# Substitutions in a minibinder against an iron-sulfur cluster biosynthesis protein

The starting design is a helical minibinder of 71 residues, and the model finds no reliable way to seat it on its target, an iron-sulfur cluster biosynthesis family protein from Bacillaceae. All structures and binding outcomes here are computed predictions, not laboratory measurements.

Target sequence: MNIYITESAETELLSRRPELTSNLLLIKFDIDGCGCVVSGVSKLIEVKEISEGEELLLCNSKCLKVAVQTQYKWAYDNTIIIEYSTTAKMFQLKSPNEMLNPRMMFVPLV

Starting design: HLSPLEVYERDQPKLSPPMQELVESAAPRAIVGNPRLRRRLFDYIAKELRAVGVEDRRIDAFLAGLRERAQ

In silico complex, binder last:
């Protein structure tokens, strides 16, 4: 399973959180609230380290590292894409063939 | 005659701990109205059950019961 981060997304992430050069991103499958029947259920979370049950993805970025929850890999394709839409001003999670989450929240460390 | 839920409970296969947690979590309910995610989840469960030797008939009954529980 691999991930591609677009130049727009990388620029936006590093602009918001330069600390991402030392921290990691976690794609978290979020089922809290369970009101997201039509929308995507993933969030992009800044973490200091990966935990048990999380694994790093092969990533095109030299600056950013991205992990996923192993138990939820079934929800994604073998290739996924993090995009930042400058028009919508939102992060998006995509695969080559479909939109997985058109409005993916980024949650920084506090 | 047994309902799909009663068949599910009687014929429940032994699941791995990660699979058991997934089936018992909120994930089935959270995705019941999202047919793409529901299909992905059920395909994954079916794949894992086949890998441990569960027959297709039992897999179908298990998934039917899980679908009813999730509604």
């Amino acid at each position: 399973m691999n991930i591609y981060i677009t130049e727009s997304a990388e620029t936006e992430l590093l602009s918001r959180r330069p600390e991402l050069t030392s921290n990691l991103l976690l794609i978290k499958f979020d089922i809290d609230g369970c009101g997201c029947v039509v929308s995507g259920v993933s969030k992009l979370i800044e973490v200091k380290e990966i935990s048990e049950g999380e694994e790093l993805l092969l990533c095109n970025s030299k600056c950013l590292k991205v992990a996923v929850q192993t138990q939820y890999k079934w929800a994604y394709d073998n290739t996924i894409i993090i995009e930042y839409s400058t028009t919508a001003k939102m992060f998006q999670l995509k695969s080559p063939n479909e939109m997985l989450n058109p409005r993916m929240m980024f949650v920084p460390l506090v | 005659h047994l309902s799909p839920l009663e068949v599910y409970e009687r014929d429940q296969p032994k699941l791995s701990p990660p699979m058991q947690e997934l089936v018992e979590s909120a994930a089935p309910r959270a995705i019941v109205g999202n047919p793409r995610l529901r299909r992905r989840l059920f395909d994954y469960i079916a794949k894992e059950l086949r890998a441990v030797g569960v027959e297709d008939r039992r897999i179908d009954a298990f998934l039917a019961g899980l679908r009813e529980r999730a509604q």

Each mutant is made from the best design so far and compared with it.

## Arg40Leu + Leu41Ile

Arg40Leu + Leu41Ile makes the design less likely to bind, by the model. Binder helix 4 loses a positive charge, and the neighboring side chain now branches closer to the backbone. Neither version has a dependable placement, so contacts cannot explain the decline. The starting design stays.

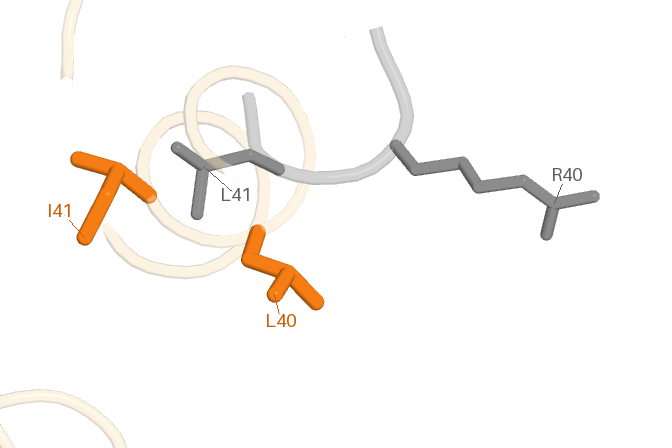
Arg40Leu + Leu41Ile, with the old binder laid onto the new pose, old side chains gray and new ones orange; target residues, otherwise blue, are too distant to draw. Throughout, dashed lines are the polar contacts of just the one model drawn; the text goes by what most predictions agree on, which may be fewer bonds.

## Ala30Leu + Leu41Val

With Ala30Leu + Leu41Val, the predicted likelihood of binding is essentially unchanged. The mutant does settle on the target: Leu30 in helix 3 lies against target Phe29 and Trp74, and Val41 in helix 4 also meets Trp74. These nonpolar contacts bring no net advantage, and the pair is not kept.

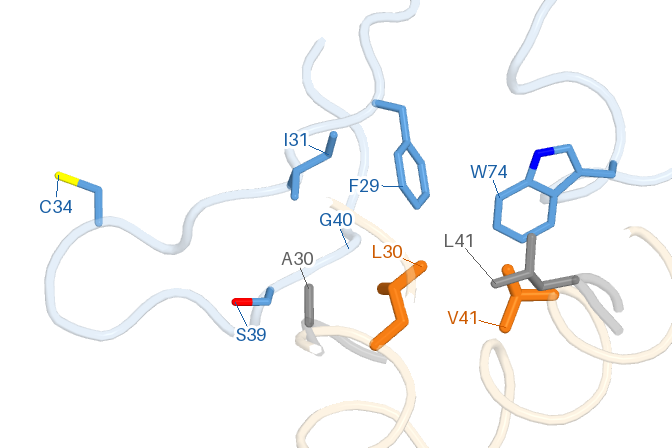
Ala30Leu + Leu41Val, with target Phe29, Ile31 and Trp74.

## Gln12Phe + Met19Ile

The model finds Gln12Phe + Met19Ile more likely to bind. The binder now has a defined position, yet neither Phe12 in helix 1 nor Ile19 in helix 2 touches the target consistently. The benefit may come from hydrophobic packing within the binder. Both substitutions are carried forward.

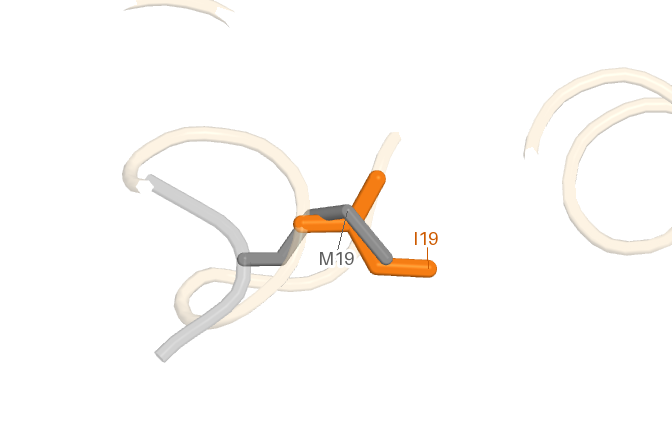
Met19Ile, with no target residue near enough to draw.

## Arg36His + Leu37Tyr + Tyr44Trp

Arg36His + Leu37Tyr + Tyr44Trp, all in helix 4, is far more likely to bind, by the model. Where binder Leu37 met only target Phe29, the larger Tyr37 also reaches Ile31, Val41 and Trp74. Binder Trp44 keeps the old tyrosine's contact with target Trp74 and adds Lys73. His36 merely grazes target Glu98, giving up the arginine's salt bridge.

The binder also shifts, bringing its Pro18 against target Thr70 and Gln71, and its Leu22 against Gln71. Broader rings plausibly cover this largely nonpolar surface better, although no single substitution can be credited. This becomes the best design so far.

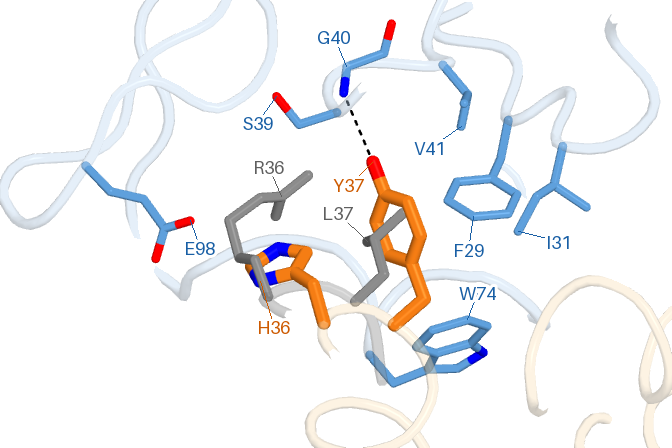
Leu37Tyr + Arg36His, with target Phe29, Ile31, Val41, Trp74 and Glu98.

## Tyr37Asn + Arg40Tyr

Tyr37Asn + Arg40Tyr makes predicted binding much less likely. Binder Arg40 had rested on target Trp74 and Ala75, hydrogen-bonded to the Tyr76 backbone and formed salt bridges with Asp77 and Glu98. Tyrosine cannot supply that charge, and asparagine at 37 is probably too small and polar to replace a ring. The mutant has no reliable placement and is dropped.

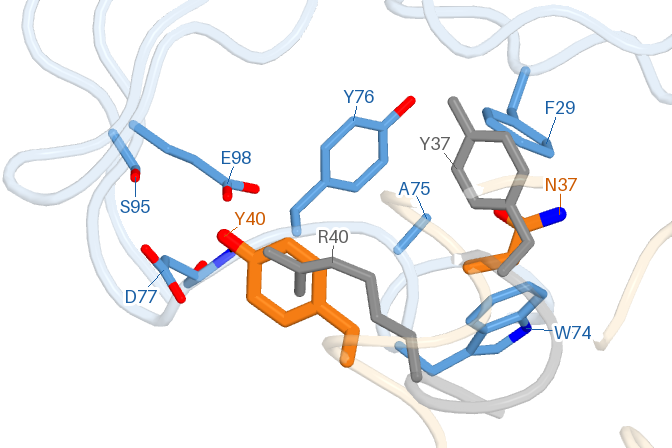
Arg40Tyr + Tyr37Asn, with target Phe29, Trp74, Asp77 and Glu98.

## Pro18Ser + Leu41Arg

By the model, Pro18Ser + Leu41Arg is far less likely to bind. Binder Pro18 had met target Thr70 and Gln71, and Leu41 had leaned on target Trp74; now the whole arrangement is uncertain. Serine may loosen helix 2, while arginine brings charge to a nonpolar contact. Neither is kept.

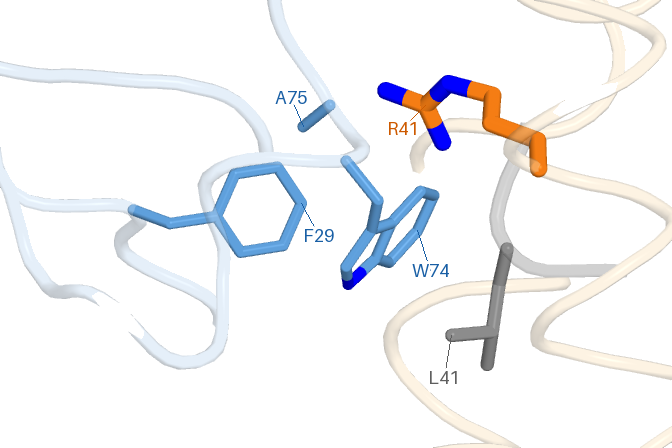
Leu41Arg, with target Phe29, Trp74 and Ala75.

## Ala30Tyr + Ile31Met

Ala30Tyr + Ile31Met sharply lowers the modelled chance of binding. Both original helix 3 residues touched the target's Ile31, and the binder's Ile31 also met target Trp74. A bulky ring and a flexible methionine may spoil that close fit. The mutant cannot be positioned reliably and is set aside.

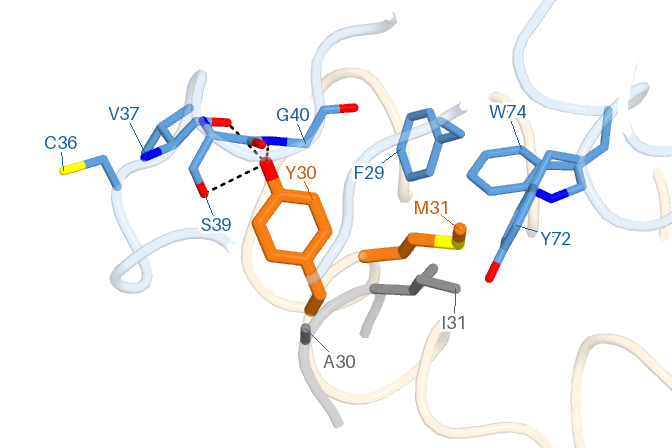
Ala30Tyr + Ile31Met, with target Phe29, Val37, Tyr72 and Trp74.

## Ile19Phe + Trp44Gln

The mutant Ile19Phe + Trp44Gln is predicted to be much less likely to bind. Binder Ile19 only skimmed target Gln71 and Trp74, whereas Trp44 lay against Lys73 and Trp74. Glutamine lacks tryptophan's broad face, and phenylalanine may crowd helix 2. Either could explain why no clear docking remains, and both are discarded.

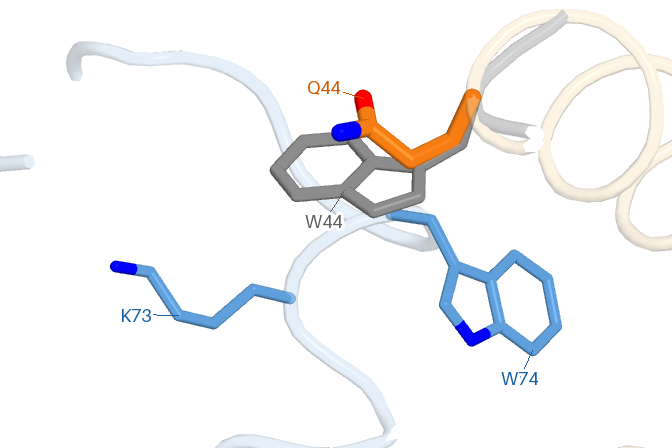
Trp44Gln laid onto the earlier design's pose, with target Lys73 and Trp74.

## Pro4Asn + Val23Leu + Tyr37His

After Pro4Asn + Val23Leu + Tyr37His, the model considers binding far less likely. Of the replaced binder residues, only Tyr37 had steady contacts, with target Phe29, Ile31, Val41 and Trp74. The smaller, more polar histidine is thus the natural suspect, though the other changes could disturb the fold. The placement becomes doubtful, and the mutant is dropped.

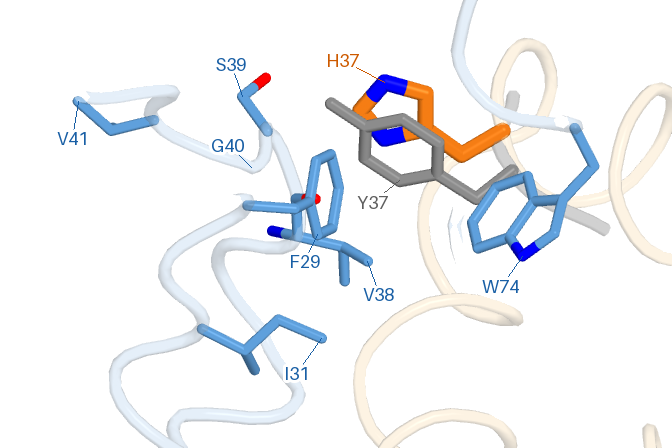
Tyr37His, with target Phe29, Ile31, Val41 and Trp74.

## Pro18Asp + His36Arg + Arg67Lys

Pro18Asp + His36Arg + Arg67Lys leaves the design much less likely to bind in the model, with no settled orientation. Binder Arg67 in helix 5 had no lasting target contact, and His36 only brushed target Glu98, with which arginine paired in an earlier design. Suspicion therefore falls on losing Pro18 beside target Thr70 and Gln71, but that change is not isolated. None is retained.

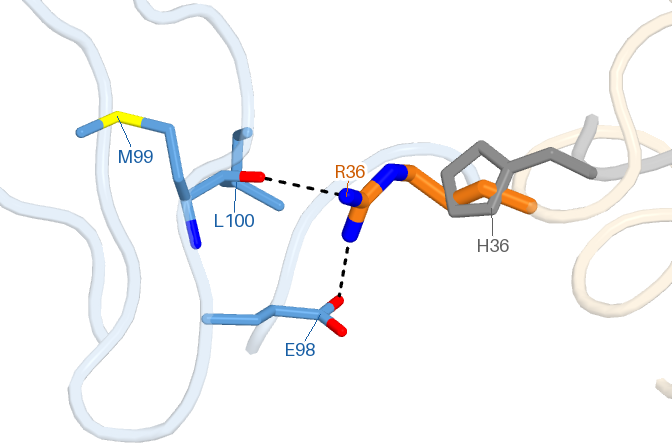
His36Arg, with target Glu98, Met99 and Leu100.

## Pro28Ile + Leu63Asn

Pro28Ile + Leu63Asn raises the predicted likelihood of binding. Neither binder position, in helices 3 and 5 respectively, holds a target contact before or after, so direct contacts do not explain the gain. Replacing proline restores a backbone hydrogen-bond donor and might steady helix 3. Both substitutions join the best design so far.

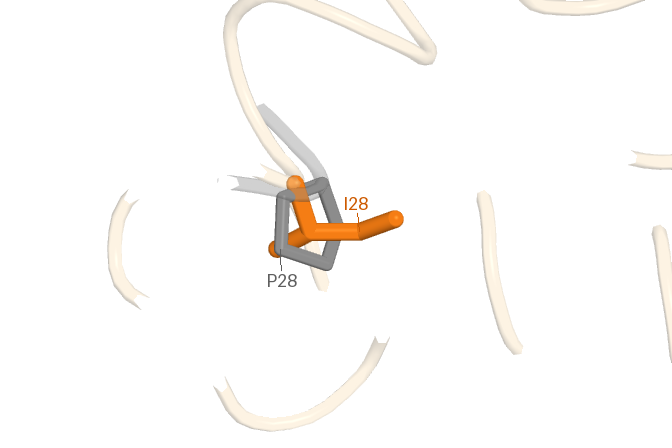
Pro28Ile, with no target residue close enough to show.

## Ala27Tyr + Leu41Tyr

The model judges Ala27Tyr + Leu41Tyr far less likely to bind. Binder Ala27 in helix 3 sat just within reach of target Ile31 and Tyr72, while Leu41 rested on Trp74. There may be too little room for the new rings. No convincing placement survives, and the pair is rejected.

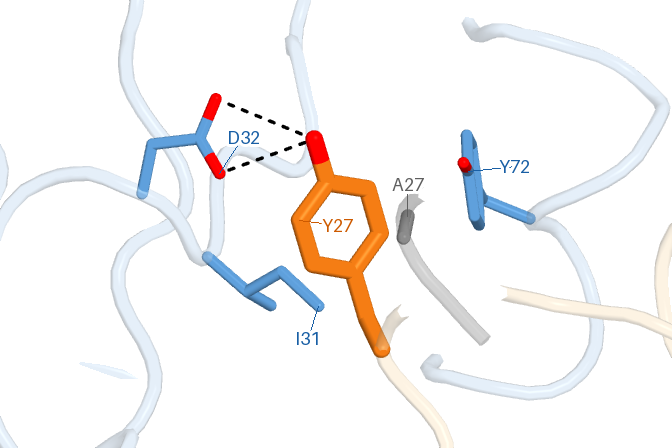
Ala27Tyr, with target Ile31, Asp32 and Tyr72.

## Ala27Trp + Trp44Tyr

For Ala27Trp + Trp44Tyr, binding is computed to be much less likely, although the binder still docks. Trp27 turns alanine's glancing touch into real packing against target Ile31, but binder Ala30 loses its contact with that residue. Tyr44 keeps target Trp74 and loses Lys73. A new contact evidently need not repay those lost, and the mutant is not kept.

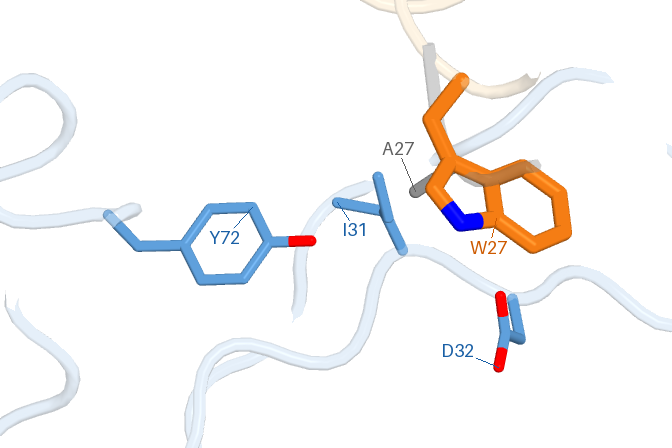
Ala27Trp, with target Ile31, Asp32 and Tyr72.

## Pro18Thr + Asn34Phe + Leu41Tyr

Pro18Thr + Asn34Phe + Leu41Tyr is far less likely to bind, by the model. Asn34, in a binder loop, had only grazed target Val37. Any benefit from a hydrophobic ring there may be outweighed by disturbing Pro18 against target Thr70 and Gln71, or Leu41 against Trp74. The mutant lacks a dependable position and is discarded.

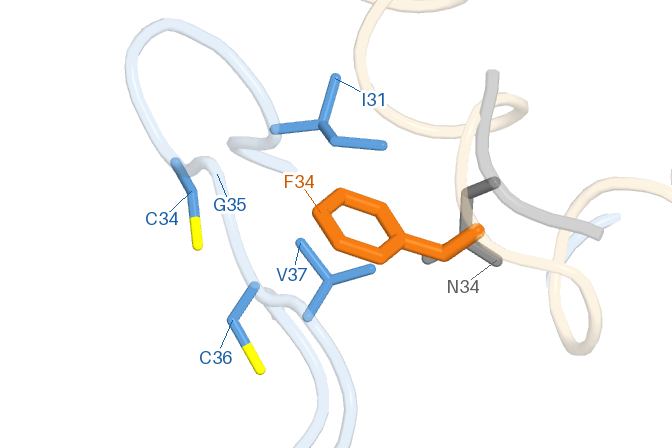
Asn34Phe laid onto the earlier design's pose, with target Ile31, Cys34, Cys36 and Val37.

## Ile19Trp + Leu22Phe + Ala30Phe

With Ile19Trp + Leu22Phe + Ala30Phe, the predicted chance of binding falls steeply. Binder Leu22 had nestled against target Gln71, Tyr72 and Trp74, with Ile19 at the fringe, and Ala30 had met target Ile31. Enlarging them all probably overfills the space along helices 2 and 3. The docking becomes uncertain, and none is adopted.

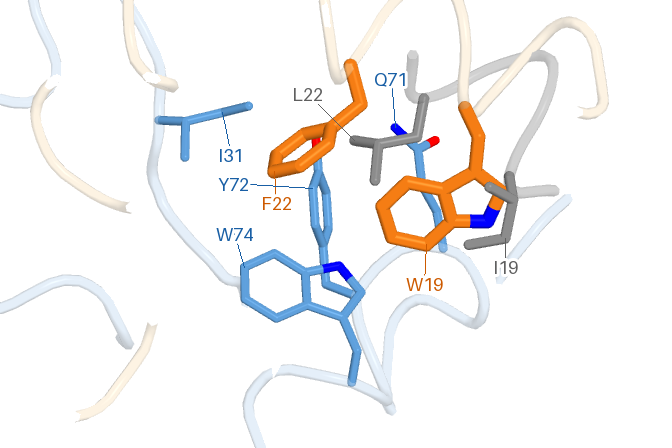
Leu22Phe + Ile19Trp, with target Ile31, Gln71, Tyr72 and Trp74.

## Arg40Tyr + Trp44Asn

Arg40Tyr + Trp44Asn makes binding much less likely in the model. Helix 4 gives up both the charge that paired with target Asp77 and Glu98 and the ring that covered Lys73 and Trp74. That plausibly explains why it no longer seats reliably. The best design so far stands.

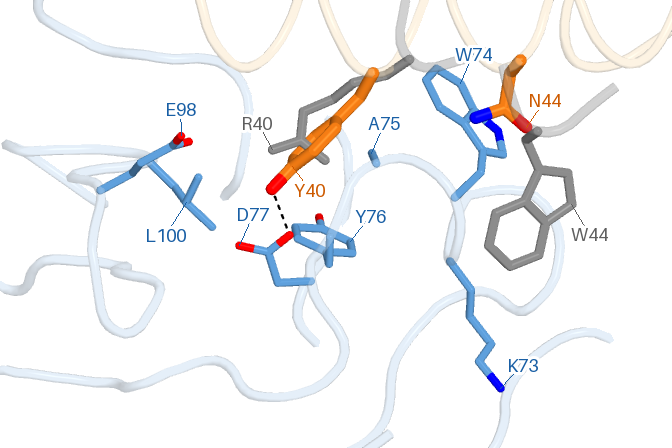
Arg40Tyr + Trp44Asn, with target Lys73, Trp74, Asp77 and Glu98.

## Ala27Thr + Leu41Tyr

Ala27Thr + Leu41Tyr is predicted to be far less likely to bind. Threonine adds only modest bulk near target Ile31 and Tyr72, which casts suspicion on tyrosine replacing binder Leu41 against target Trp74. However, threonine also suits helices less well than alanine. The mutant has no clear placement and is dropped.

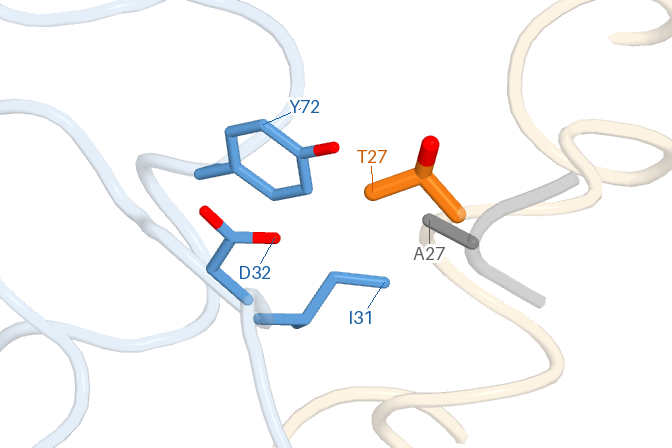
Ala27Thr, with target Ile31, Asp32 and Tyr72.

## Ala27Tyr + Arg40Lys + Leu41Tyr

The model gives Ala27Tyr + Arg40Lys + Leu41Tyr a much lower likelihood of binding and no firm orientation. Lysine keeps the charge of binder Arg40 but lacks the forked head suited to bridging target Asp77 and Glu98. The tyrosine pair already fared badly without it, so this says little about lysine itself. None is carried forward.

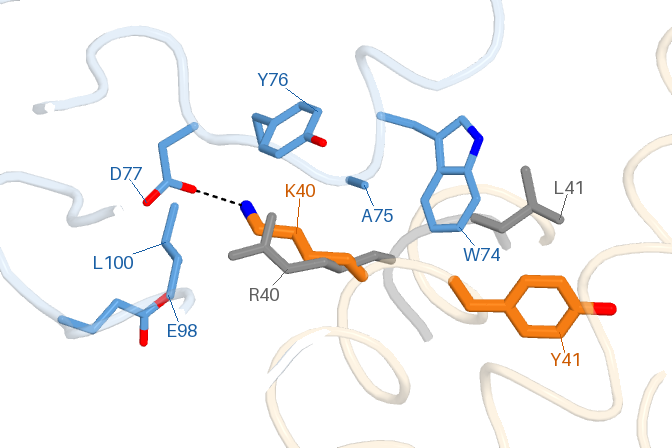
Arg40Lys + Leu41Tyr, with target Trp74, Tyr76, Asp77 and Glu98.

## Glu21Tyr + Ile31Val

Glu21Tyr + Ile31Val leaves the design far less likely to bind, by the model. Binder Glu21 in helix 2 scarcely reached target Gln71, while binder Ile31 fitted against target Phe29, Ile31 and Trp74. The shorter valine may leave a gap, though exchanging a charge for a ring at 21 could also matter. The placement is unresolved, and the pair is not kept.

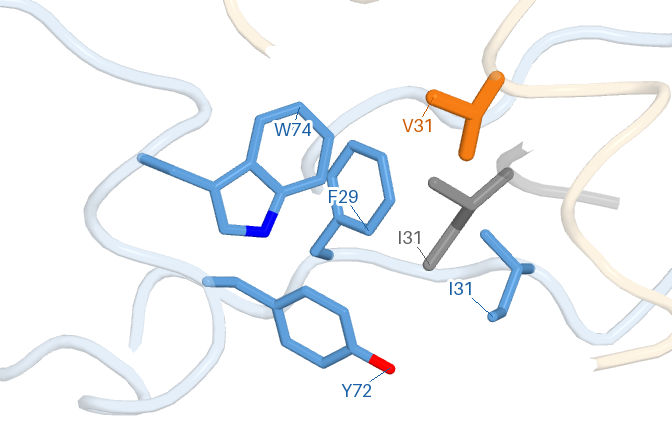
Binder Ile31Val, with target Phe29, Ile31, Tyr72 and Trp74.

## The resulting design and what the target wants

The best design overall carries Gln12Phe + Met19Ile + Pro28Ile + Arg36His + Leu37Tyr + Tyr44Trp + Leu63Asn. By the model, it is far more likely to bind than the starting design, and its interface is confidently predicted.

Final design: HLSPLEVYERDFPKLSPPIQELVESAAIRAIVGNPHYRRRLFDWIAKELRAVGVEDRRIDAFNAGLRERAQ

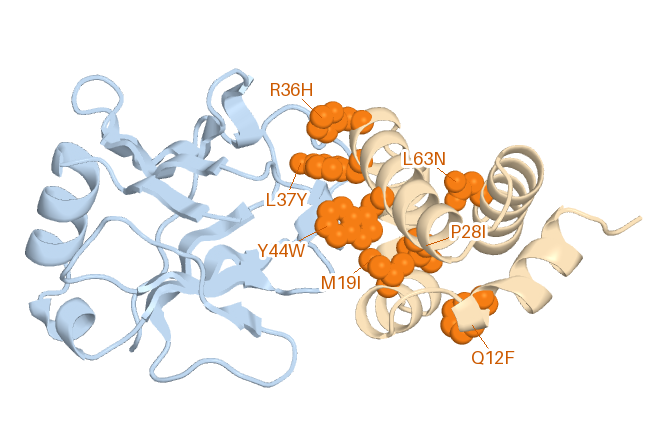
The final complex, with the target pale blue, the binder pale orange and side chains that differ from the start as orange spheres.

The predictions favor a binder that surrounds target Trp74 and covers the nonpolar patch of Phe29, Ile31 and Val41. On binder helix 4, that means broad aromatic rings at Tyr37 and Trp44, an aliphatic Leu41, and a positive Arg40 that reaches target Asp77, Glu98 and the Tyr76 backbone. On helices 2 and 3, they favor compact nonpolar residues: Pro18 and Leu22 beside target Gln71, and Ala30 and Ile31 against the target's Ile31.

They disfavor mutants that add bulk at binder positions 19, 22, 27 or 30 of the established interface, put tyrosine or arginine at 41, shrink the side chains at 37 or 44, or replace Pro18, Ile31 or Arg40. Because every mutant combines substitutions, these preferences for individual positions remain inferences.